# A Nanobody Against a Dinitrogenase Cofactor Biosynthesis Domain

The surface in question is mostly strand. The target, a bacterial dinitrogenase iron-molybdenum cofactor biosynthesis domain-containing protein, offers the run from Lys31 to Lys37, where charged residues (Lys31, Glu34, Glu36, Lys37) sit among Val32, Val33 and Ser35. Around this run lie Leu23, Phe25, Lys26 and Glu28 on neighboring strand segments, Glu89 on a helix, and Pro10 and Trp122 in loops.

The binder is a nanobody. Its CDR3 lies along the target's Val33 to Lys37, pairing backbone to backbone, while CDR2 and the nearby framework reach the target's lysines. Structures and effects on binding alike are computed, the effects being judged from how a structure prediction model scores each interface; nothing here is measured. Residues are numbered sequentially along each chain.

Target sequence: MKVAIPIFGPRVSPRFDYAPGLLLFKLEDGKVVESEKFSLQAWDRLQRMQKLHDLGVQTLICGGIDGHSARILSDSGIRVIAWVAGEAEEAMRCFLRGKLRPGVELCPRCRRGQRRGRRFPWE

Starting nanobody, the first parent sequence: QVQLVESGGGLVQPGGSLRLSCAASGFSVSTSNMGWFRQDPGKEREFVAALSDDGNLPAYADSVKGRFTISRDNAKNTLYLQMNNPKPEDTAVYYCARARENTWSVREEKYEYWGQGTQVTVSS

Computed backbone of the complex, before any changes:
Amino acid sequence: MKVAIPIFGPRVSPRFDYAPGLLLFKLEDGKVVESEKFSLQAWDRLQRMQKLHDLGVQTLICGGIDGHSARILSDSGIRVIAWVAGEAEEAMRCFLRGKLRPGVELCPRCRRGQRRGRRFPWE
Amino acid sequence: QVQLVESGGGLVQPGGSLRLSCAASGFSVSTSNMGWFRQDPGKEREFVAALSDDGNLPAYADSVKGRFTISRDNAKNTLYLQMNNPKPEDTAVYYCARARENTWSVREEKYEYWGQGTQVTVSS
């Protein structure tokens, strides 16, 4: 299974259509076996969506995305988990645990059970 | 120019511990995806552990998970493998490796640079 995350540095990009980079994760038996970074700097919105298709992406984890783009991706068979904020690797970790939801705010200082839908990090 | 030199191998008793070191030169471990592999004579080389370039994504083979820990020291430009509670089946030549640019993987074919290896022998 292939999961993609548009990134800005180490974080999930706040905007799908302006993300400078993409992390592609390859999963086997529920484990990450490979990841690869791509530059998206040279590509417009349609080219970005075509890239996701060409890579065989099955799930997109992203930040802000317009409804039209989300619908096009969903109609093409890509599961879209939108409005995720935080570090991309943490988003992937939450996804693997089956706990990633739209609108979740990831915190690098959060511990097991401490992120009960709150928007603020807890220590 | 790029070099990887493993050290710290040797004889260890079951239930003991050993730390392997991989000194890197010609590049920075802090910007590289790196891993440990091992091989017995006559067998295929197998994945042991991998660490992402920012140090936040470790992965382990099931056979070593919970016993081995991959880590690094950026100031010493060195990758480590801490081997706790080794078993006789962990006996092998251990190799440090660096993956190709922008790629993290558990697969050996994604690794471009390899050390010469260090022998670890776990007494039976």

## 1. Thr103Leu + Val106Arg

Both changes fall in CDR3. In the parent sequence, Thr103 only brushes the target's Glu34, Ser35 and Glu36, while Val106 rests against the target's Val33 and pairs with it backbone to backbone. How should the Thr103Leu + Val106Arg variant be ranked against the parent sequence in binding the target?

Level with it, by prediction, so the parent sequence stays. Leu103 now sits firmly against the target's Glu34 and Glu36. Arg106 keeps both Val33 contacts and adds a side-chain hydrogen bond to the backbone of the target's Val32. However, the binder's Arg107 now lies near the target's Lys26, positive facing positive. Gains and costs may cancel, though the contacts don't settle it.

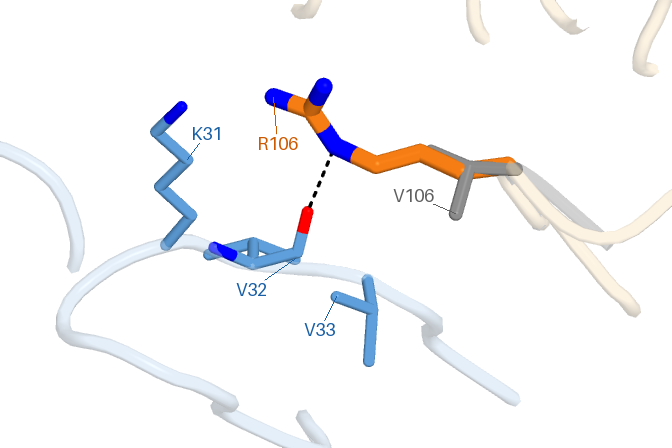
Close-up of Val106Arg, with the old side chain in gray, the new one in orange and the target's Lys31, Val32 and Val33 in blue. These views use one predicted model apiece and draw its polar contacts as dashes; a bond that most other predictions lack is treated as absent in the text.

## 2. Thr103Ile

The same CDR3 position changes alone here, starting again from Thr103 and its light touch on the target's Glu34, Ser35 and Glu36. How would binding to the target shift if the binder took on Thr103Ile?

It would probably strengthen, and this variant becomes the parent sequence. Ile103 makes fuller contact with the target's Glu34 and Glu36. The likely reason is size: a larger, greasier side chain can cover the carbon portions of those two glutamates better than threonine does.

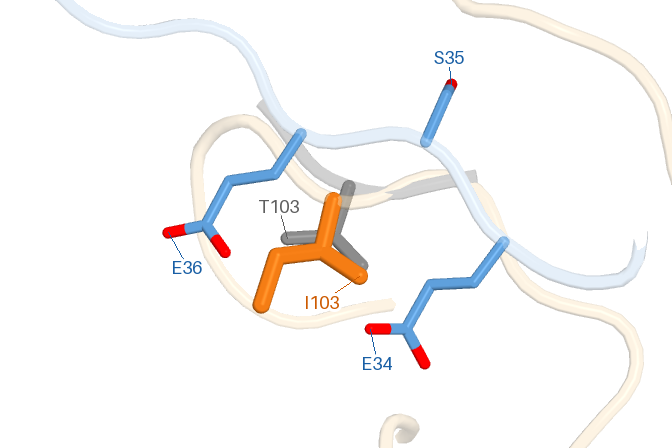
Close-up of Thr103Ile beside the target's Glu34, Ser35 and Glu36.

## 3. Asn56Gly + Val106Ile

Asn56, in CDR2, has no steady contact with the target. Val106, in CDR3, lies against the target's Val33 and pairs with its backbone. Claim: the Asn56Gly + Val106Ile variant and the parent sequence bind the target about equally. True or false?

False; the variant is predicted to bind better, and it is carried forward. Gly56 still touches nothing steadily, and Ile106 repeats both of valine's contacts. The binder's Lys65 also comes near the target's Lys31, which should not help. Isoleucine's slightly greater greasy bulk against Val33 may contribute, but the contacts hardly explain the gain, and the two changes can't be told apart.

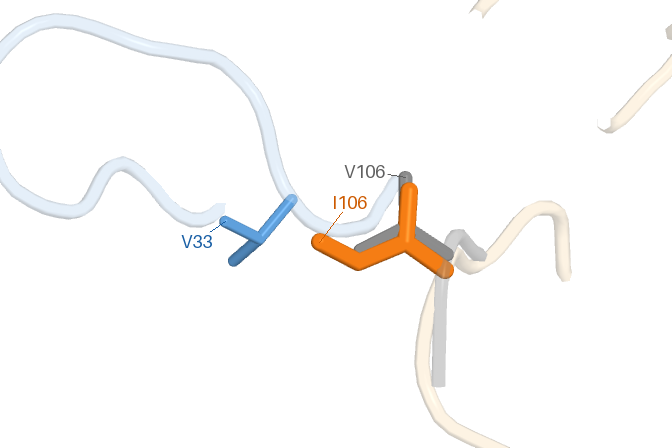
Close-up of Val106Ile beside the target's Val33.

## 4. Trp104Lys + Arg107Lys

In the middle of CDR3, Trp104 lies across the target's Val32, Val33 and Glu34 and pairs with the backbone of Ser35. Arg107 forms a salt bridge with the target's Glu28. Is Trp104Lys + Arg107Lys harmful or helpful?

Harmful, apparently, and the predicted loss is large; the parent sequence stays. Lys107 keeps the salt bridge and gains contact with the target's Val33. Lys104 keeps the backbone pairing but leans on the target's Trp122 instead of the valines. The whole pose shifts, and the binder's Asn102 no longer rests against the target's Lys37. Losing a broad aromatic surface over the strand is a plausible cause, though the changes came together.

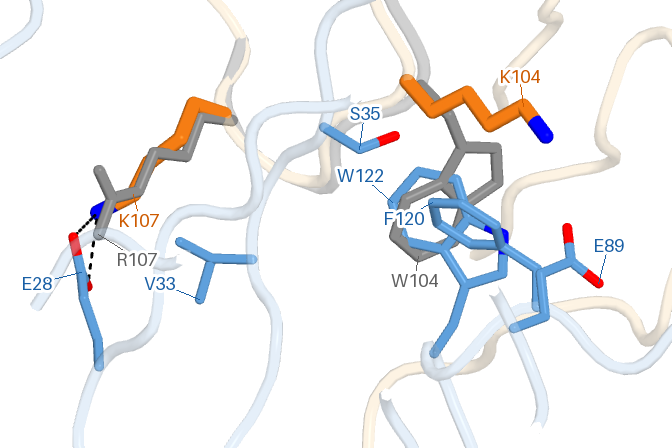
Close-up of Trp104Lys and Arg107Lys, the old binder laid onto the new pose, with the target's Glu28, Val33, Ser35, Glu89, Phe120 and Trp122.

## 5. Ile103Val + Ser105Tyr

Ile103 covers part of the target's Glu34 and Glu36. Ser105, two places along CDR3, hydrogen-bonds to the target's Glu34 and sits against it. How should the Ile103Val + Ser105Tyr variant be ranked against the parent sequence in binding the target?

Far below it, by prediction, so the parent sequence is kept. The model no longer settles on a reliable placement for the binder, leaving no new contacts to read. Tyrosine is much larger than serine, and may not fit where the loop lies close to the strand. The smaller Val103 could also play a part.

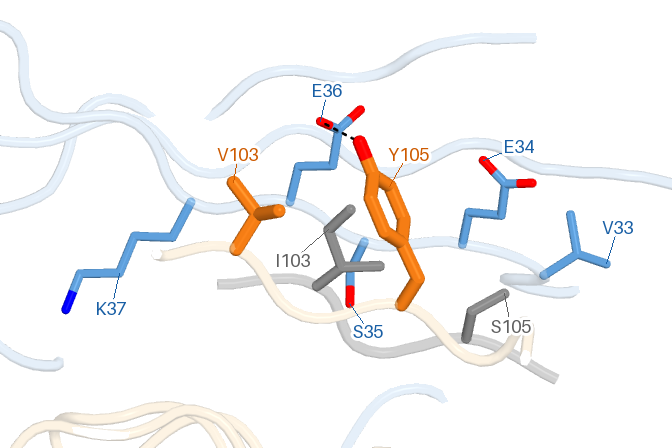
Close-up of Ser105Tyr and Ile103Val with the target's Val33, Glu34, Ser35, Glu36 and Lys37.

## 6. Ser105Lys + Ile106Lys

Two neighbors in CDR3 change. Ser105 hydrogen-bonds to the target's Glu34 and rests against it; Ile106 lies on the target's Val33 and pairs with its backbone. How would binding to the target shift if the binder took on Ser105Lys + Ile106Lys?

It would likely weaken, and by a wide margin, so the parent sequence stands. Again no trustworthy placement emerges. Two long, charged side chains replace a small polar one and a greasy one, which may be too much for this tight stretch. Positive charge at 106 need not be the culprit, since Arg106 came out level in the first variant.

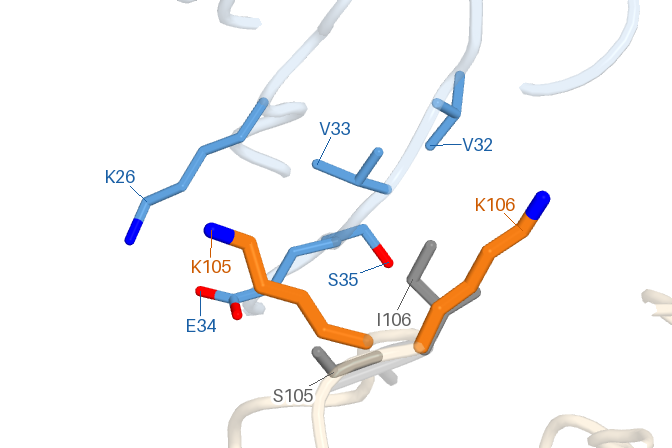
Close-up of Ser105Lys and Ile106Lys, the variant laid onto the earlier pose, with the target's Lys26, Val32, Val33, Glu34 and Ser35.

## 7. Asp53Thr + Trp104Tyr

Asp53, in CDR2, forms a salt bridge with the target's Lys37. Trp104, in CDR3, covers the target's Val32, Val33 and Glu34 and pairs with the backbone of Ser35. Claim: the Asp53Thr + Trp104Tyr variant and the parent sequence bind the target about equally. True or false?

False; the variant is predicted to bind worse, and the parent sequence remains. Thr53 merely grazes the target's Lys37, and Tyr104 keeps only the backbone pairing. A lost charge pair and a smaller aromatic ring both fit the result, and nothing here separates them.

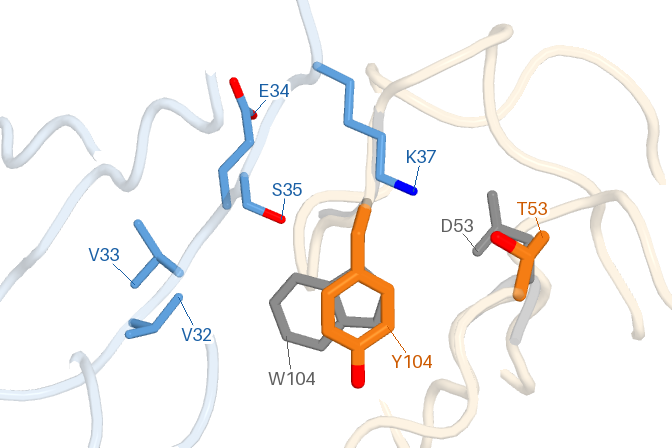
Close-up of Trp104Tyr and Asp53Thr with the target's Val32, Val33, Glu34, Ser35 and Lys37.

## 8. Ser105Ala

Now Ser105 changes by itself. In the parent sequence it hydrogen-bonds to the target's Glu34 and sits against that residue. Is Ser105Ala harmful or helpful?

Harmful, apparently: the variant is predicted to bind worse, and the parent sequence stays. Ala105 still touches the target's Glu34, but the hydrogen bond is gone and the pose shifts. Alanine has no hydroxyl, so the missing polar contact is the likely reason.

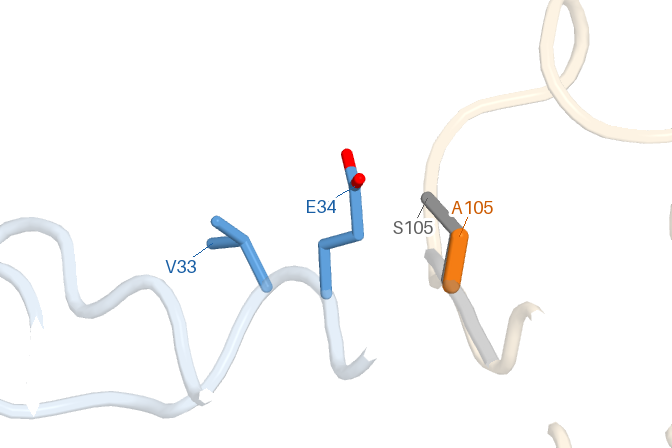
Close-up of Ser105Ala, the old binder laid onto the new pose, with the target's Val33 and Glu34.

## 9. Leu57Trp + Trp104Tyr

Leu57, in CDR2, skims the target's Glu89 and Arg93. Trp104 plays its usual part in CDR3, covering the target's Val32, Val33 and Glu34 and pairing with the backbone of Ser35. How should the Leu57Trp + Trp104Tyr variant be ranked against the parent sequence in binding the target?

Below it, by prediction, so the parent sequence holds. Trp57 gains broad contact with the target's Val32, Glu89, Met92 and Arg93, while Tyr104 again keeps only its backbone pairing. The new aromatic contact apparently fails to make up for what is lost elsewhere, perhaps the cover Trp104 gave the strand.

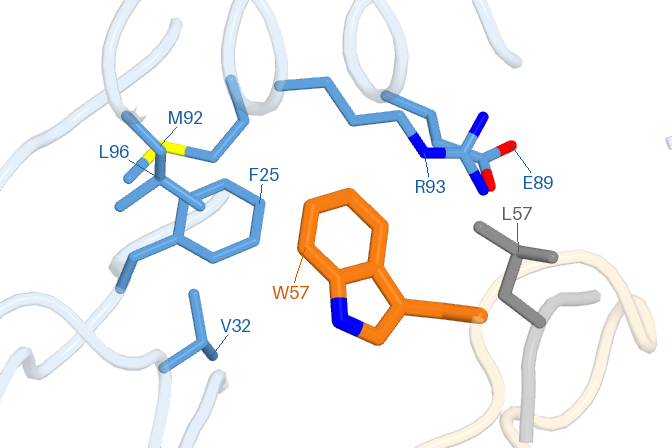
Close-up of Leu57Trp with the target's Phe25, Val32, Glu89, Met92, Arg93 and Leu96.

## 10. Gly55Ile + Pro58Ile

Both changes are in CDR2, and neither Gly55 nor Pro58 has a steady contact with the target. How would binding to the target shift if the binder took on Gly55Ile + Pro58Ile?

It would probably strengthen, and this variant becomes the parent sequence. Ile55 settles against the target's Leu23, while Ile58 just grazes Trp122. Nearby, the binder's Asp54 now forms a salt bridge with the target's Lys37, and Leu57 meets Phe25. Trp104 trades contact with the target's Val33 for contact with Ser35. Greasy Ile55 meeting greasy Leu23 is a likely source of the gain, though Pro58Ile can't be ruled out.

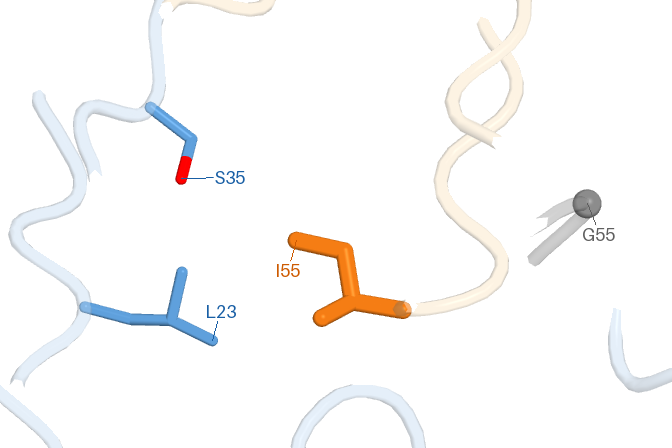
Close-up of Gly55Ile, the old binder laid onto the new pose, with the target's Leu23 and Ser35.

## 11. Asp54Asn + Ile106Phe

In CDR2, Asp54 holds a salt bridge with the target's Lys37. In CDR3, Ile106 rests on the target's Val33 and pairs with its backbone. Claim: the Asp54Asn + Ile106Phe variant and the parent sequence bind the target about equally. True or false?

False; the variant is predicted to bind far worse, so the parent sequence stays. Asn54 touches the target's Pro10 and Lys37 only lightly. Phe106 keeps both Val33 contacts, but the binder's Lys110 no longer rests against the target's Glu34. Asparagine carries no charge to pair with Lys37, which probably costs something; whether Phe106 adds to the harm is unclear.

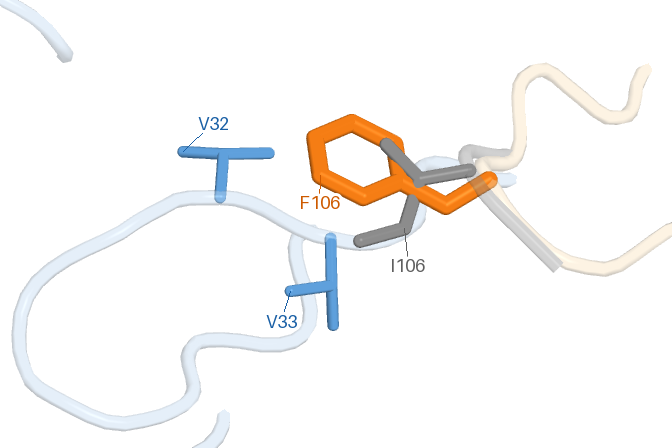
Close-up of Ile106Phe with the target's Val32 and Val33.

## 12. Gly56Arg + Lys110Trp

Gly56, in CDR2, just meets the target's Glu89. Lys110, late in CDR3, forms a salt bridge with the target's Glu34 and rests against it, though it also sits near the target's Lys26. Is Gly56Arg + Lys110Trp harmful or helpful?

Harmful, apparently: predicted binding is worse, and the parent sequence is kept. Arg56 does find partners, with a salt bridge to the target's Glu87 and contact with Pro10 and Glu89. Trp110 hydrogen-bonds to Glu34 and touches it, but the binder's Ile103 and Ser105 both lose their contacts with that glutamate. Replacing a charged partner of Glu34 with an uncharged one may outweigh the gains at 56.

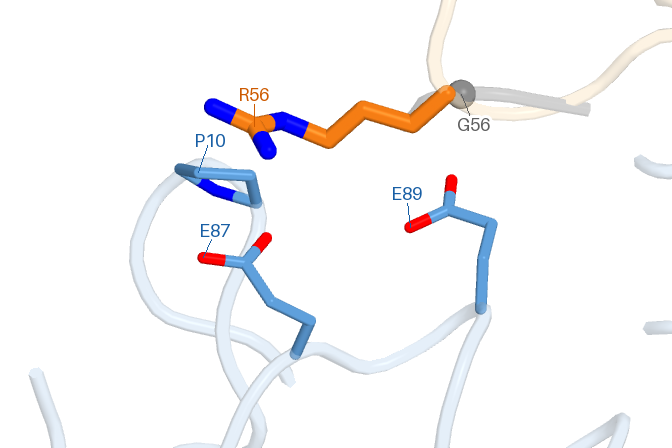
Close-up of Gly56Arg with the target's Pro10, Glu87 and Glu89.

## 13. Ser105His

Ser105 changes alone once more. Its side chain hydrogen-bonds to the backbone of the target's Val33 and to Glu34, and it rests against Glu34. How should the Ser105His variant be ranked against the parent sequence in binding the target?

Far below it, by prediction, and the parent sequence stays. Yet His105 keeps all those contacts and adds one with the target's Val33. The only recorded loss of attraction is the binder's Lys110 leaving Glu34. The contacts therefore don't account for so large a drop; histidine's extra bulk in a close-fitting spot is one possibility.

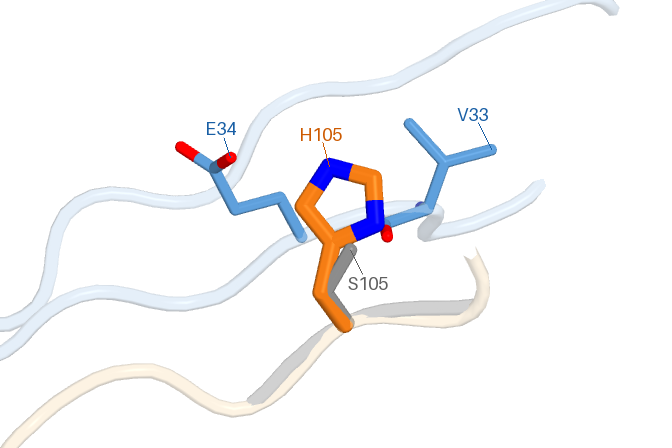
Close-up of Ser105His with the target's Val33 and Glu34.

## 14. Ile55His + Ile106His

Ile55, in CDR2, sits against the target's Leu23. Ile106, in CDR3, lies on the target's Val33 and pairs with its backbone. How would binding to the target shift if the binder took on Ile55His + Ile106His?

It would likely weaken, by a large margin, so the parent sequence remains. His55 leaves Leu23 and only skims the target's Arg119, and the salt bridge between the binder's Asp54 and the target's Lys37 disappears. His106 keeps its Val33 contacts and gains a side-chain hydrogen bond to the backbone of Val32. A polar ring is a poorer match for Leu23 than isoleucine, which may explain part of the loss.

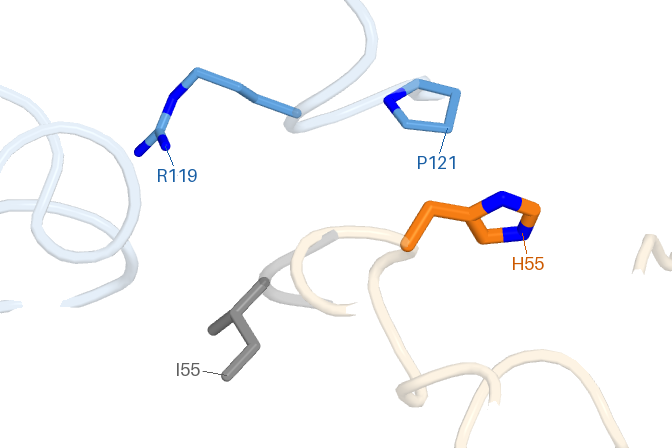
Close-up of Ile55His, the old binder laid onto the new pose, with the target's Arg119 and Pro121.

## 15. Asn102Arg + Trp104Arg

At the start of the CDR3 contact stretch, Asn102 pairs with the backbone of the target's Lys37 and rests against it. Trp104 covers the target's Val32, Glu34 and Ser35 and pairs with the backbone of Ser35. Claim: the Asn102Arg + Trp104Arg variant and the parent sequence bind the target about equally. True or false?

False; the variant is predicted to bind far worse, and the parent sequence stands. The model finds no dependable placement. Arg102 would bring positive charge toward the target's Lys37, and Arg104 gives up the aromatic surface; either could be responsible.

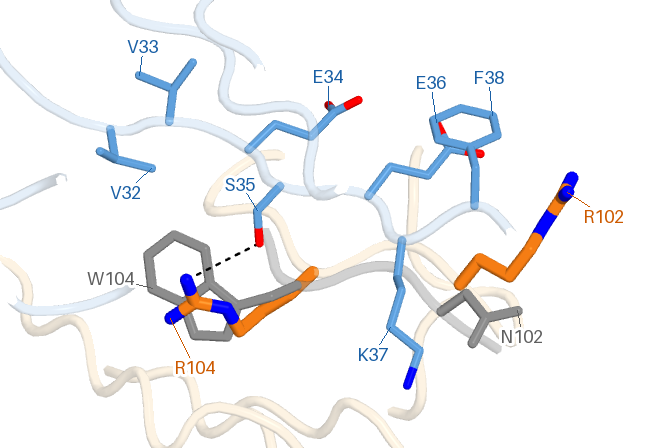
Close-up of Trp104Arg and Asn102Arg with the target's Val32, Val33, Glu34, Ser35, Glu36, Lys37 and Phe38.

## The best design and what this target wants

The overall best is the variant with Gly55Ile + Pro58Ile, which also carries Thr103Ile, Asn56Gly and Val106Ile. It is predicted to bind far better than the starting nanobody.

Best design: QVQLVESGGGLVQPGGSLRLSCAASGFSVSTSNMGWFRQDPGKEREFVAALSDDIGLIAYADSVKGRFTISRDNAKNTLYLQMNNPKPEDTAVYYCARARENIWSIREEKYEYWGQGTQVTVSS

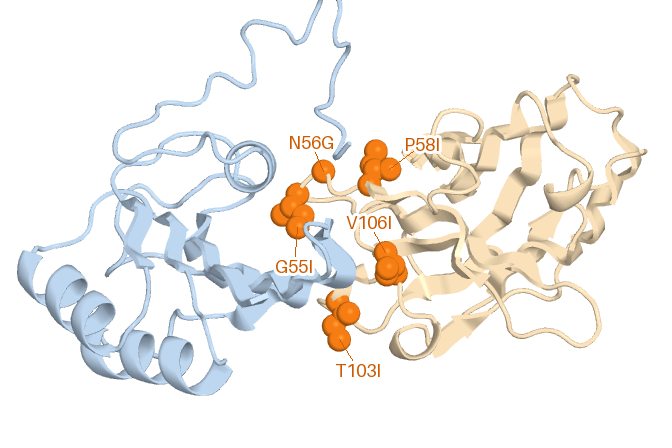
The whole final complex, target in pale blue and binder in pale orange, with side chains that differ from the start shown as orange spheres.

The predictions favor a CDR3 that pairs along the target's Val33 to Lys37. Position 104 wants tryptophan: tyrosine, lysine and arginine all fare worse, though always alongside another change. Position 105 wants serine, small and able to hydrogen-bond. Alanine and histidine each lose on their own, and tyrosine and lysine fail in pairs. Position 103 favors isoleucine over threonine, to cover the target's Glu34 and Glu36.

Position 106 seems to suit a branched, greasy side chain against the target's Val33. Arginine came out level in company, while lysine, phenylalanine and histidine appear only in variants that did far worse, so their own effects are uncertain.

Charge should answer charge. Acids at 53 and 54 suit the target's Lys37, and a base at 107 suits Glu28, as Lys110 suits Glu34; these roles rest on contacts and paired changes, not isolated tests. In CDR2, a greasy residue at 55 fits the target's Leu23, while 56 does well as glycine, and arginine there brought no net gain in the one pair that tried it.

What to avoid, then, is bulk at 105, loss of the tryptophan at 104, and giving up acids that face the target's Lys37. New contacts alone are no guarantee: several variants gained some and were still predicted to bind worse.